# Nanobody mutations against chloroplast ribosomal protein L19

The starting design is a 125-residue nanobody set against the chloroplastic 50S ribosomal protein L19 of Pinguiococcus pyrenoidosus. All structures are modelled, and every effect on binding is a judgment computed from a predicted interface, with nothing measured.

Target: MTTLANEMKKELRQRQGIELPDYRVGDKVRVSFLQAKSEEKPDDYVGVIIANPKKGVDESILVRGVVKGDCFEVRVPLWSPLLKAVEILEPRCIHKGKKAGRRVRRSKLYYLRNREPSTYM

Starting design: QVQLVESGGGLVQTGGSLRLSCAASGRTSSLNNMGWFRQAPGKEREFVSSINLDIGLEFYANSVKGRFTISRDNAKNTVYLQMNSLKAEDTAVYYCAAERDYRSYMIYEGDVDYWGQGTQVTVSS

Modelled complex:
């Protein structure tokens, strides 16, 4: 199972033609996708990574951000063949003011669900 | 022409779980997004969750984050909404929705092309 999943990930990455950055939970990221069915390109999604659930070919990042003024949580499948890019906009962006630059130690930041994204993005 | 049929609604106690299903039939190859809206008595219908059928992006409204999970089976014609840790405020008629165009990664109510008939979810204490 794990060996087969690793082989599938290698094949999927080759078909995607992308390399993911060394993203971490707590980073502010921009996520973009390849779209073939729309006359207009949808906007990229911007938010803070709060978790990196599931491993293998089901690996994803859980991104909390704002779309048209409303807060959403988005699960981004990292091995989707339509994934174009994950771009780190601001490392460790959840630490502001005197805490700026401090390491993010927790692997999951679910407590941010109780905060407006504007306070930490 | 696409038809959406919901199932899985019912009565459940606070803290309980339900799983909704939405089966799509007809010309489903044109669908881009599928998802769920809900309407409580006296309130406007609101977005709950959606999944992009090509990319696999899942969107969750703030009111359901961490409690609800949207998924689909490999056939691509059925989506599910797993609802955990249910609260009284989750009581509503839940509607399956589908959209044909790639205007956005989530579904806006005004862009919905097909609606299901709705299934009642009632959460009692």
């Amino acid at each position: 199972m794990t060996t087969l999943a690793n082989e599938m990930k290698k094949e999927l990455r080759q078909r995607q033609g992308i390399e993911l950055p060394d993203y971490r939970v707590g980073d502010k990221v921009r996520v973009s996708f390849l779209q073939a069915k729309s006359e207009e390109k949808p906007d990229d999604y911007v938010g803070v990574i709060i978790a990196n659930p599931k491993k293998g070919v089901d690996e994803s990042i859980l991104v909390r951000g704002v779309v048209k003024g409303d807060c959403f949580e988005v699960r981004v499948p990292l091995w989707s063949p339509l994934l174009k890019a994950v771009e780190i906009l601001e490392p460790r962006c959840i630490h502001k003011g005197k805490k700026a630059g401090r390491r993010v130690r927790r692997s999951k930041l679910y407590y941010l669900r109780n905060r407006e994204p504007s306070t930490y993005m | 022409q696409v038809q959406l049929v919901e199932s899985g609604g019912g009565l459940v106690q606070t803290g309980g779980s339900l799983r909704l299903s939405c089966a799509a039939s007809g010309r489903t190859s044109s669908l881009n997004n599928m998802g769920w809206f809900r309407q409580a008595p006296g309130k406007e219908r609101e977005f709950v969750s959606s999944i992009n059928l090509d990319i696999g992006l899942e969107f969750y409204a703030n009111s359901v984050k961490g409690r609800f999970t949207i998924s689909r089976d490999n056939a691509k014609n059925t989506v599910y909404l797993q609802m955990n840790s249910l609260k009284a405020e989750d009581t509503a008629v839940y509607y399956c929705a589908a959209e044909r165009d790639y205007r956005s990664y989530m579904i806006y109510e005004g862009d919905v092309d097909y609606w299901g008939q709705g299934t009642q979810v009632t959460v009692s204490s």

Numbering runs sequentially along each chain, not by an antibody scheme. The binder's CDR2 and adjoining framework lie along a target strand, with E58 and Y60 pairing backbone to backbone with target R75 and E73. Binder I55, L57 and F59 cover a largely hydrophobic patch that includes target F33, Y45, F72, V74, V76 and L82. From CDR3, Y102 meets target S38, Y105 lies against target F33, P42 and D43, and Y108 reaches target K68.

Each step mutates the running best and is compared with it.

## CDR2 and the flanking loops

Step 1, S29->N + D54->Y, is predicted to bind worse. Binder D54 forms a salt bridge with target K37, whereas tyrosine only grazes K37 and L82. In CDR1, N29 loses the serine's faint contact with that lysine. The missing charge pair is a plausible cause, though the two mutations are not separated. The starting design stays.

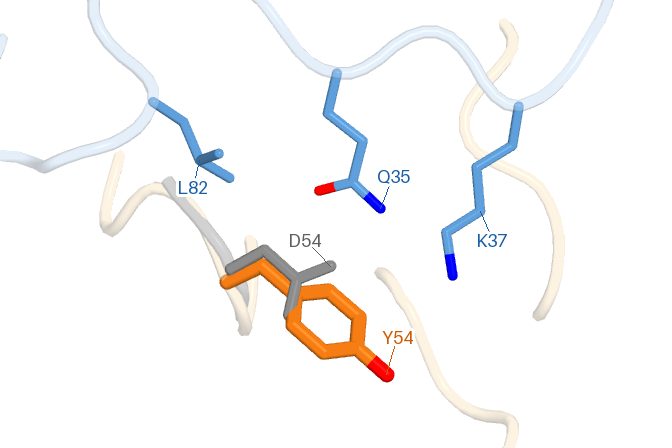
D54->Y beside target Q35, K37 and L82, with the old side chain gray, the new one orange and target residues blue. Here and below, any dashes link polar atoms that lie close in one sampled model; the text counts only contacts that most of the models share.

Step 2, I55->V + Y102->K, ranks lower and is dropped. Valine still reaches target F33 and L82, but the hydrogen bond from its backbone to target S80 is gone. K102 only brushes target K37 and S38, where tyrosine rested against S38. New contacts from binder Y105 to target L34 and Y45 apparently do not compensate.

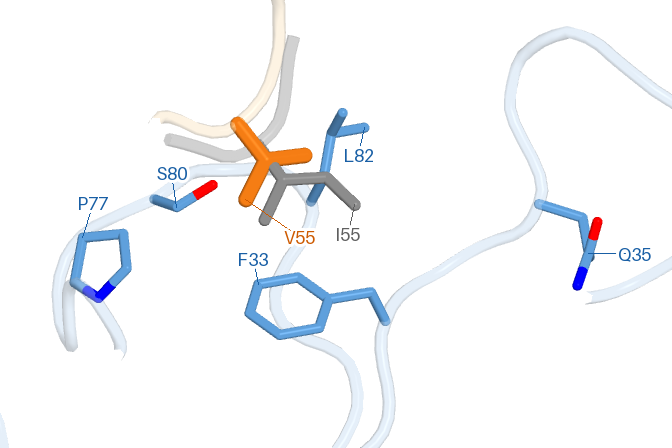
I55->V near target F33, S80 and L82.

Step 3, E58->Y + F59->V, comes out far behind in the prediction. Binder E58 holds target R75 through backbone pairing and a salt bridge, while F59 covers target Y45, F72 and V74. The variant has no reliable placement and is discarded. Removing a charge and shrinking a hydrophobic side chain could each unsettle the strand pairing.

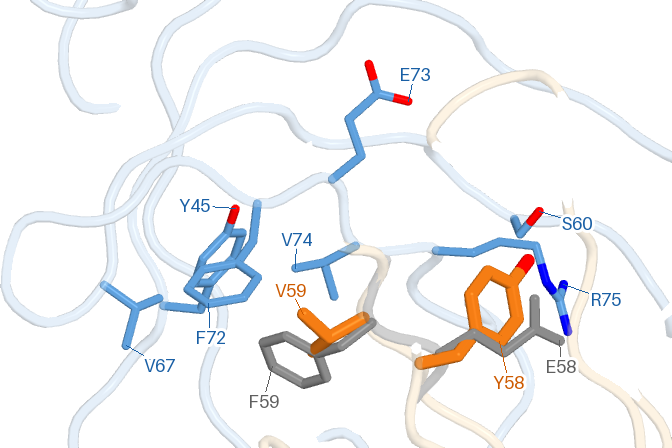
E58->Y + F59->V, laid onto the earlier pose, near target Y45, F72, V74 and R75.

In step 4, I55->R + Y102->P, predicted binding is greatly reduced, and neither mutation is kept. No dependable complex emerges. Arginine would bring a long, charged side chain to the isoleucine's place by target F33 and L82, while proline would constrain CDR3 where tyrosine met target S38. Either might be responsible.

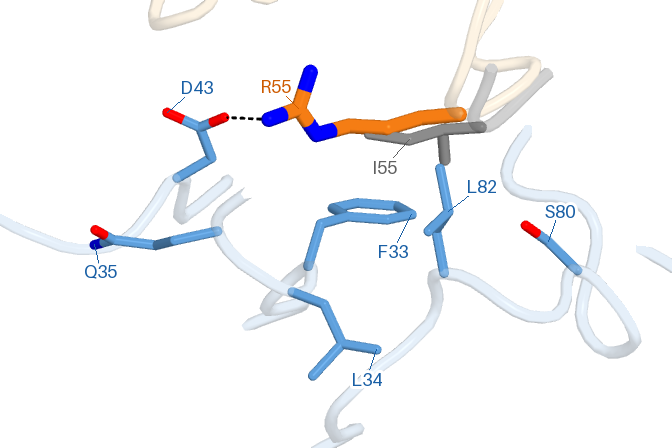
I55->R among target F33, L34, S80 and L82.

Step 5, E58->H + Y108->N, is expected to be a much weaker binder and is set aside. Its position on the target is uncertain. Histidine cannot supply the negative charge that paired with target R75, and asparagine lacks the broad ring that lay against target K68, so there are two candidate causes.

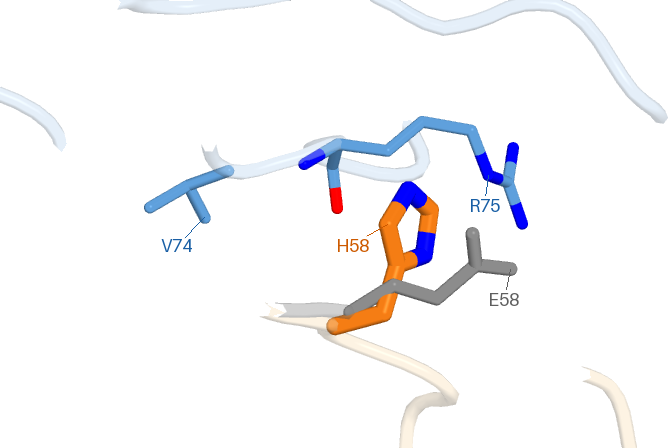
E58->H, laid onto the earlier pose, beside target V74 and R75.

Step 6, S29->D + I55->L, ranks below the starting design, which remains the running best. D29 makes no lasting contact, although its charge might seem to suit target K37. Leucine keeps contact with target F33 and L82 but, like valine, loses the backbone hydrogen bond to target S80. Hydrophobic character alone may not be enough here.

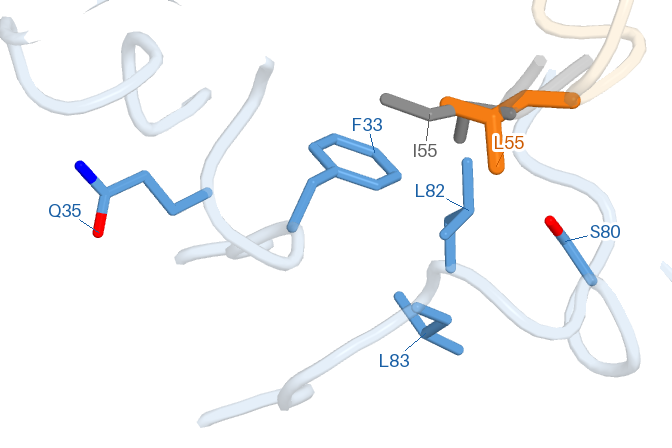
I55->L near target F33, S80 and L82.

## CDR3 and the patch around target F33

Step 7, R103->D + I107->T, is predicted to bind far worse and is not kept. Neither original residue touches the target consistently, yet the variant finds no convincing pose. The contacts do not explain this; the charge reversal or the smaller, polar threonine may alter the shape of CDR3.

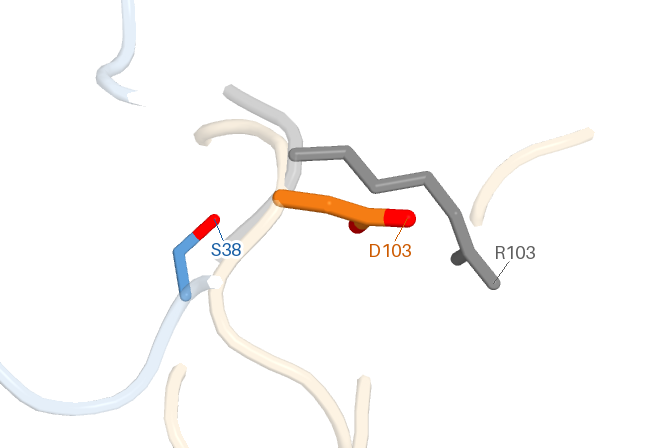
R103->D, laid onto the earlier pose, near target S38.

Step 8, L57->M + Y102->L, comes out ahead in the prediction and becomes the running best. The flexible methionine keeps target F33 and V74 while trading V76 for Y45. L102 rests against target P42 and hydrogen-bonds through its backbone to target S38, which tyrosine merely leaned on. Either change could improve the fit.

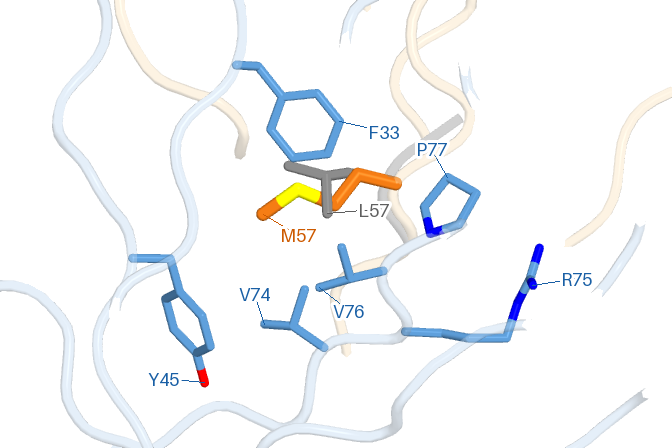
L57->M among target F33, Y45, V74 and V76.

With step 9, F59->L + Y108->I, predicted binding is reduced, so the step 8 design stays. L59 meets target V74 as phenylalanine does in that design, but I108 scarcely reaches target K68. Binder N62 and M106 gain contacts with target C71 and V67, while binder M57, L102 and Y105 lose theirs with target Y45, P42 and the F33 backbone. The smaller side chains may let the binder shift.

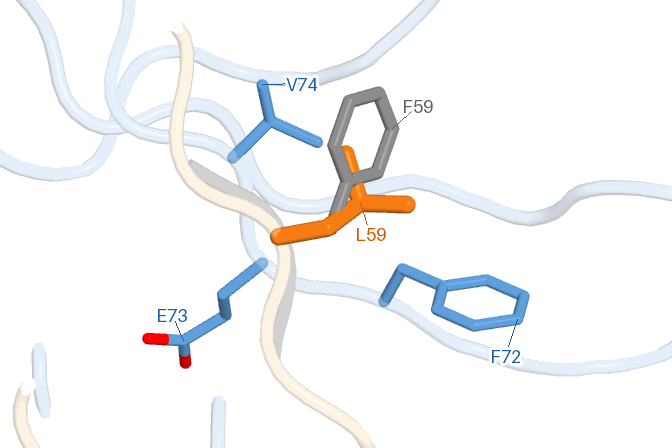
F59->L beside target F72, E73 and V74.

Step 10, L102->K + S104->L, is expected to be a stronger binder, and both mutations are carried forward. K102 gives up target S38 and P42 and only skims Q35. L104 settles against target F33 and D43, where serine hardly reached P42. Binder I107 gains target V67 and F72, although the salt bridge from binder D54 to target K37 goes, as do contacts from binder M57 to target Y45 and binder Y105 to the target F33 backbone. Added hydrophobic contact may outweigh these losses, but neither mutation is isolated.

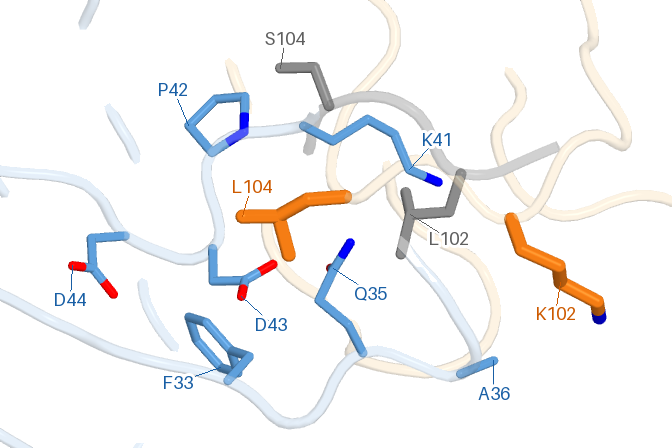
L102->K + S104->L near target F33, Q35, P42 and D43.

## The two sides of CDR3 and the CDR2 strand

Step 11, Y108->M, ranks far lower and is dropped. In the running best, the tyrosine lies along target K68 and hydrogen-bonds to the backbone of target V67. Methionine holds on to neither. This single mutation suggests that the ring and hydroxyl matter, consistent with the paired asparagine and isoleucine substitutions.

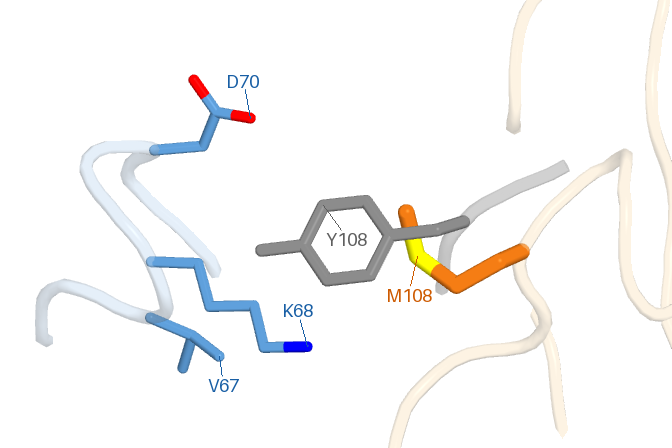
Y108->M near target V67, K68 and D70.

Step 12, E58->W + D101->W, falls far behind in the prediction, leaving the running best in place. The variant cannot be placed with confidence. Binder D101 has no stable target contact, whereas replacing E58 again removes the salt bridge to target R75. That loss is a reasonable suspect, though a bulky tryptophan could also disturb CDR3.

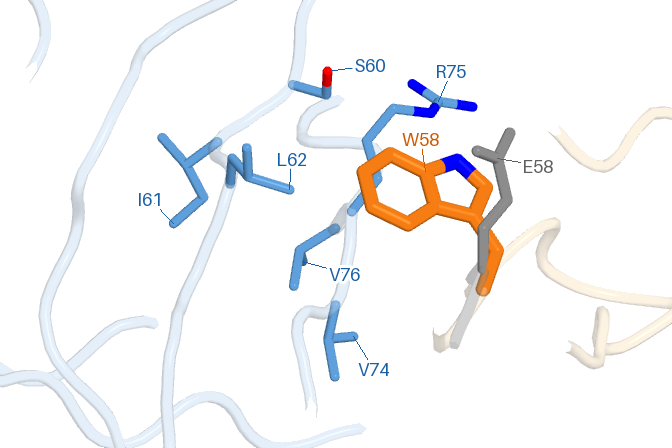
E58->W, laid onto the earlier pose, near target V74, R75 and V76.

Step 13, L104->V, is predicted to bind much worse, so leucine stays. The shorter valine loses target F33 and barely reaches D43. Binder I107 also leaves target V67 and F72, while binder M106 picks up F72 and binder K65 bonds to the target R113 backbone. Leucine's length may help seat the whole CDR3 loop.

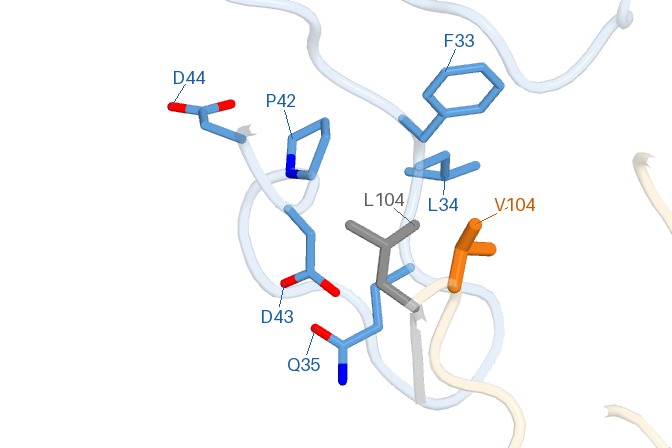
L104->V beside target F33, P42 and D43.

For step 14, I55->R, predicted binding is sharply reduced, and the mutation is discarded. Isoleucine contacts target F33 and L82, with its backbone bonded to target S80; with arginine, no trustworthy pose remains. Here arginine alone is enough to do this, probably because it is too long and charged for the site.

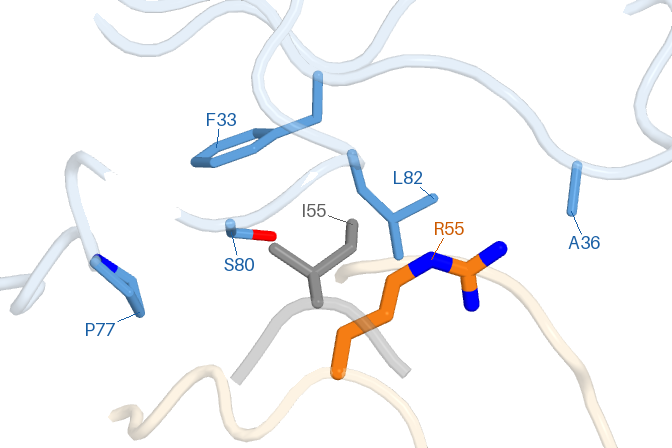
I55->R near target F33, P77, S80 and L82.

Step 15, F59->H, is expected to be a far weaker binder and is not kept. Histidine retains target V74 but loses Y45, and a new hydrogen bond from binder K65 to the target R113 backbone does not make up for it. Together with the valine and leucine variants, this suggests a preference for a large, nonpolar ring.

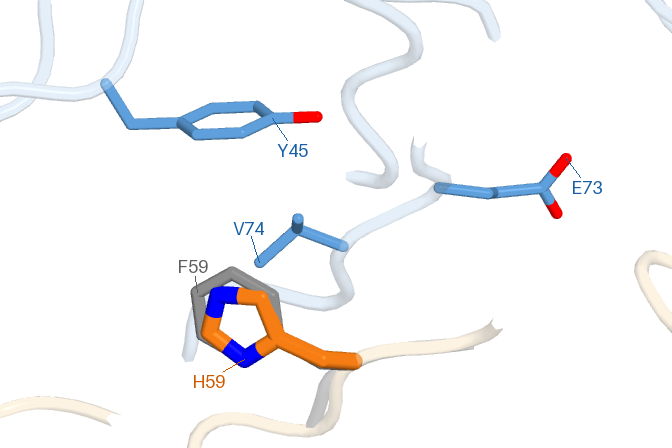
F59->H beside target Y45, E73 and V74.

## The CDR2 turn

Step 16, I55->N, is predicted to bind better and becomes the running best. Asparagine gives up target F33 but keeps L82 and the backbone bond to S80, and it adds a hydrogen bond to the target L34 backbone. Binder D54 gains a bond to the target K37 backbone, while binder L104 loses target F33. A compact amide seems able to satisfy backbone groups that the aliphatic side chains cannot, without arginine's bulk or charge.

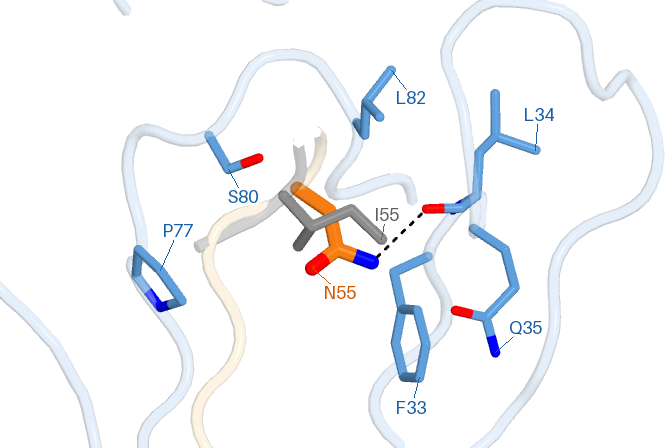
I55->N among target F33, L34, S80 and L82.

Step 17, D54->Y + I107->M, comes out behind in the prediction and is dropped. Tyrosine lies against target A36 and K37 but loses the aspartate's hydrogen bond to the K37 backbone. M107 keeps target F72 and loses V67, which binder Y105 now meets, and binder F59 slips off target Y45. Both D54->Y variants forfeit a polar link to target K37, though neither isolates its effect.

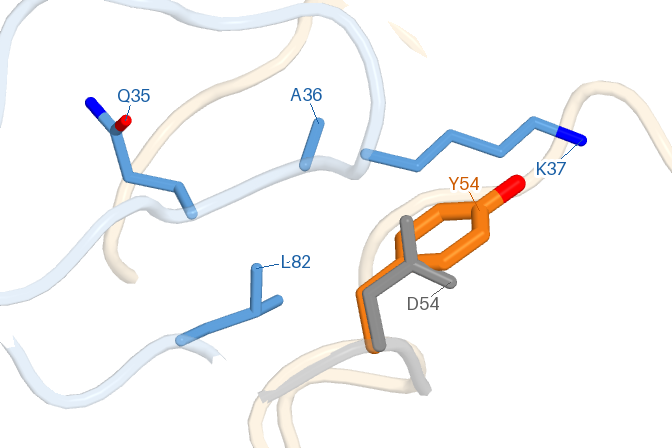
D54->Y near target Q35, A36, K37 and L82.

With step 18, G56->R, predicted binding is essentially unchanged, and glycine stays. The glycine only grazes target R75 and P77; arginine adds equally faint contact with target W79 and S80. The position appears to have room for a large side chain without gaining from this one.

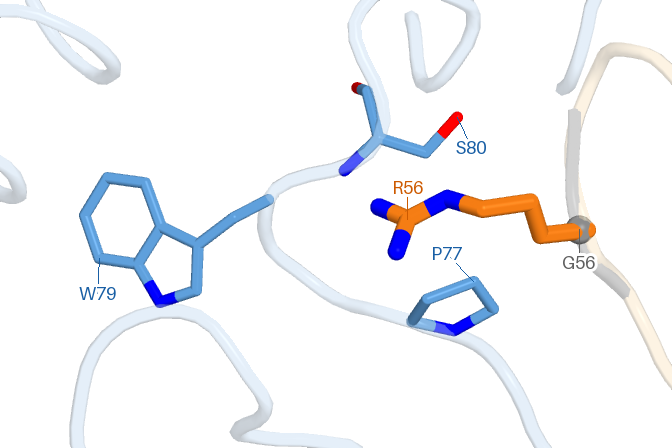
G56->R near target P77, W79 and S80.

## The whole interface

The best design overall is the one from step 16, carrying I55->N + L57->M + Y102->K + S104->L. It ranks far above the starting design, with a confidently predicted interface.

Final design: QVQLVESGGGLVQTGGSLRLSCAASGRTSSLNNMGWFRQAPGKEREFVSSINLDNGMEFYANSVKGRFTISRDNAKNTVYLQMNSLKAEDTAVYYCAAERDKRLYMIYEGDVDYWGQGTQVTVSS

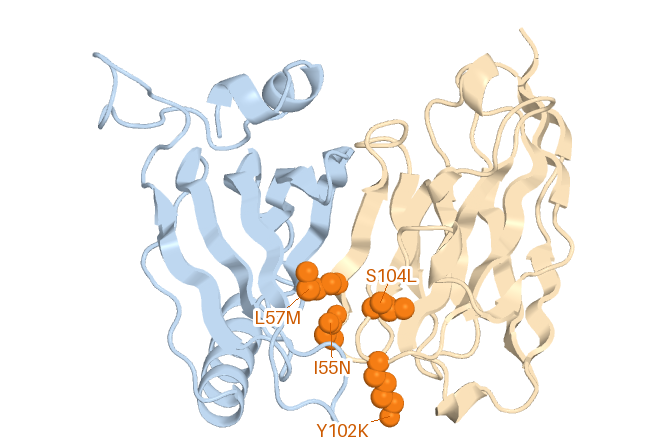
The final complex, with the target pale blue, the binder pale orange and side chains that differ from the start as orange spheres.

The predictions favor a binder that pairs with the target strand at E73 and R75 and covers the neighboring hydrophobic surface. Along that strand they favor glutamate at binder position 58, opposite target R75, although its replacements all come with a second mutation. Position 59 suits phenylalanine, spanning target Y45, F72 and V74, and methionine at 57 fits against target F33 and V76. Binder F47, Y60, N62 and K65 add framework contacts that are not tested here.

At the CDR2 turn, the preference is for short polar side chains: asparagine at 55 to bond with the target L34 backbone and, less certainly, aspartate at 54 for target K37. Positions 56 and 102 appear more tolerant.

In CDR3, the predictions favor tyrosine at 108 for target V67 and K68, with I107 against target V67 and F72 and Y105 against target F33. Leucine is preferred to valine at 104, perhaps for loop shape, since its contact with target F33 does not persist. The clearest things to avoid are arginine at 55, histidine at 59, valine at 104 and methionine at 108, each of which alone sharply reduces predicted binding.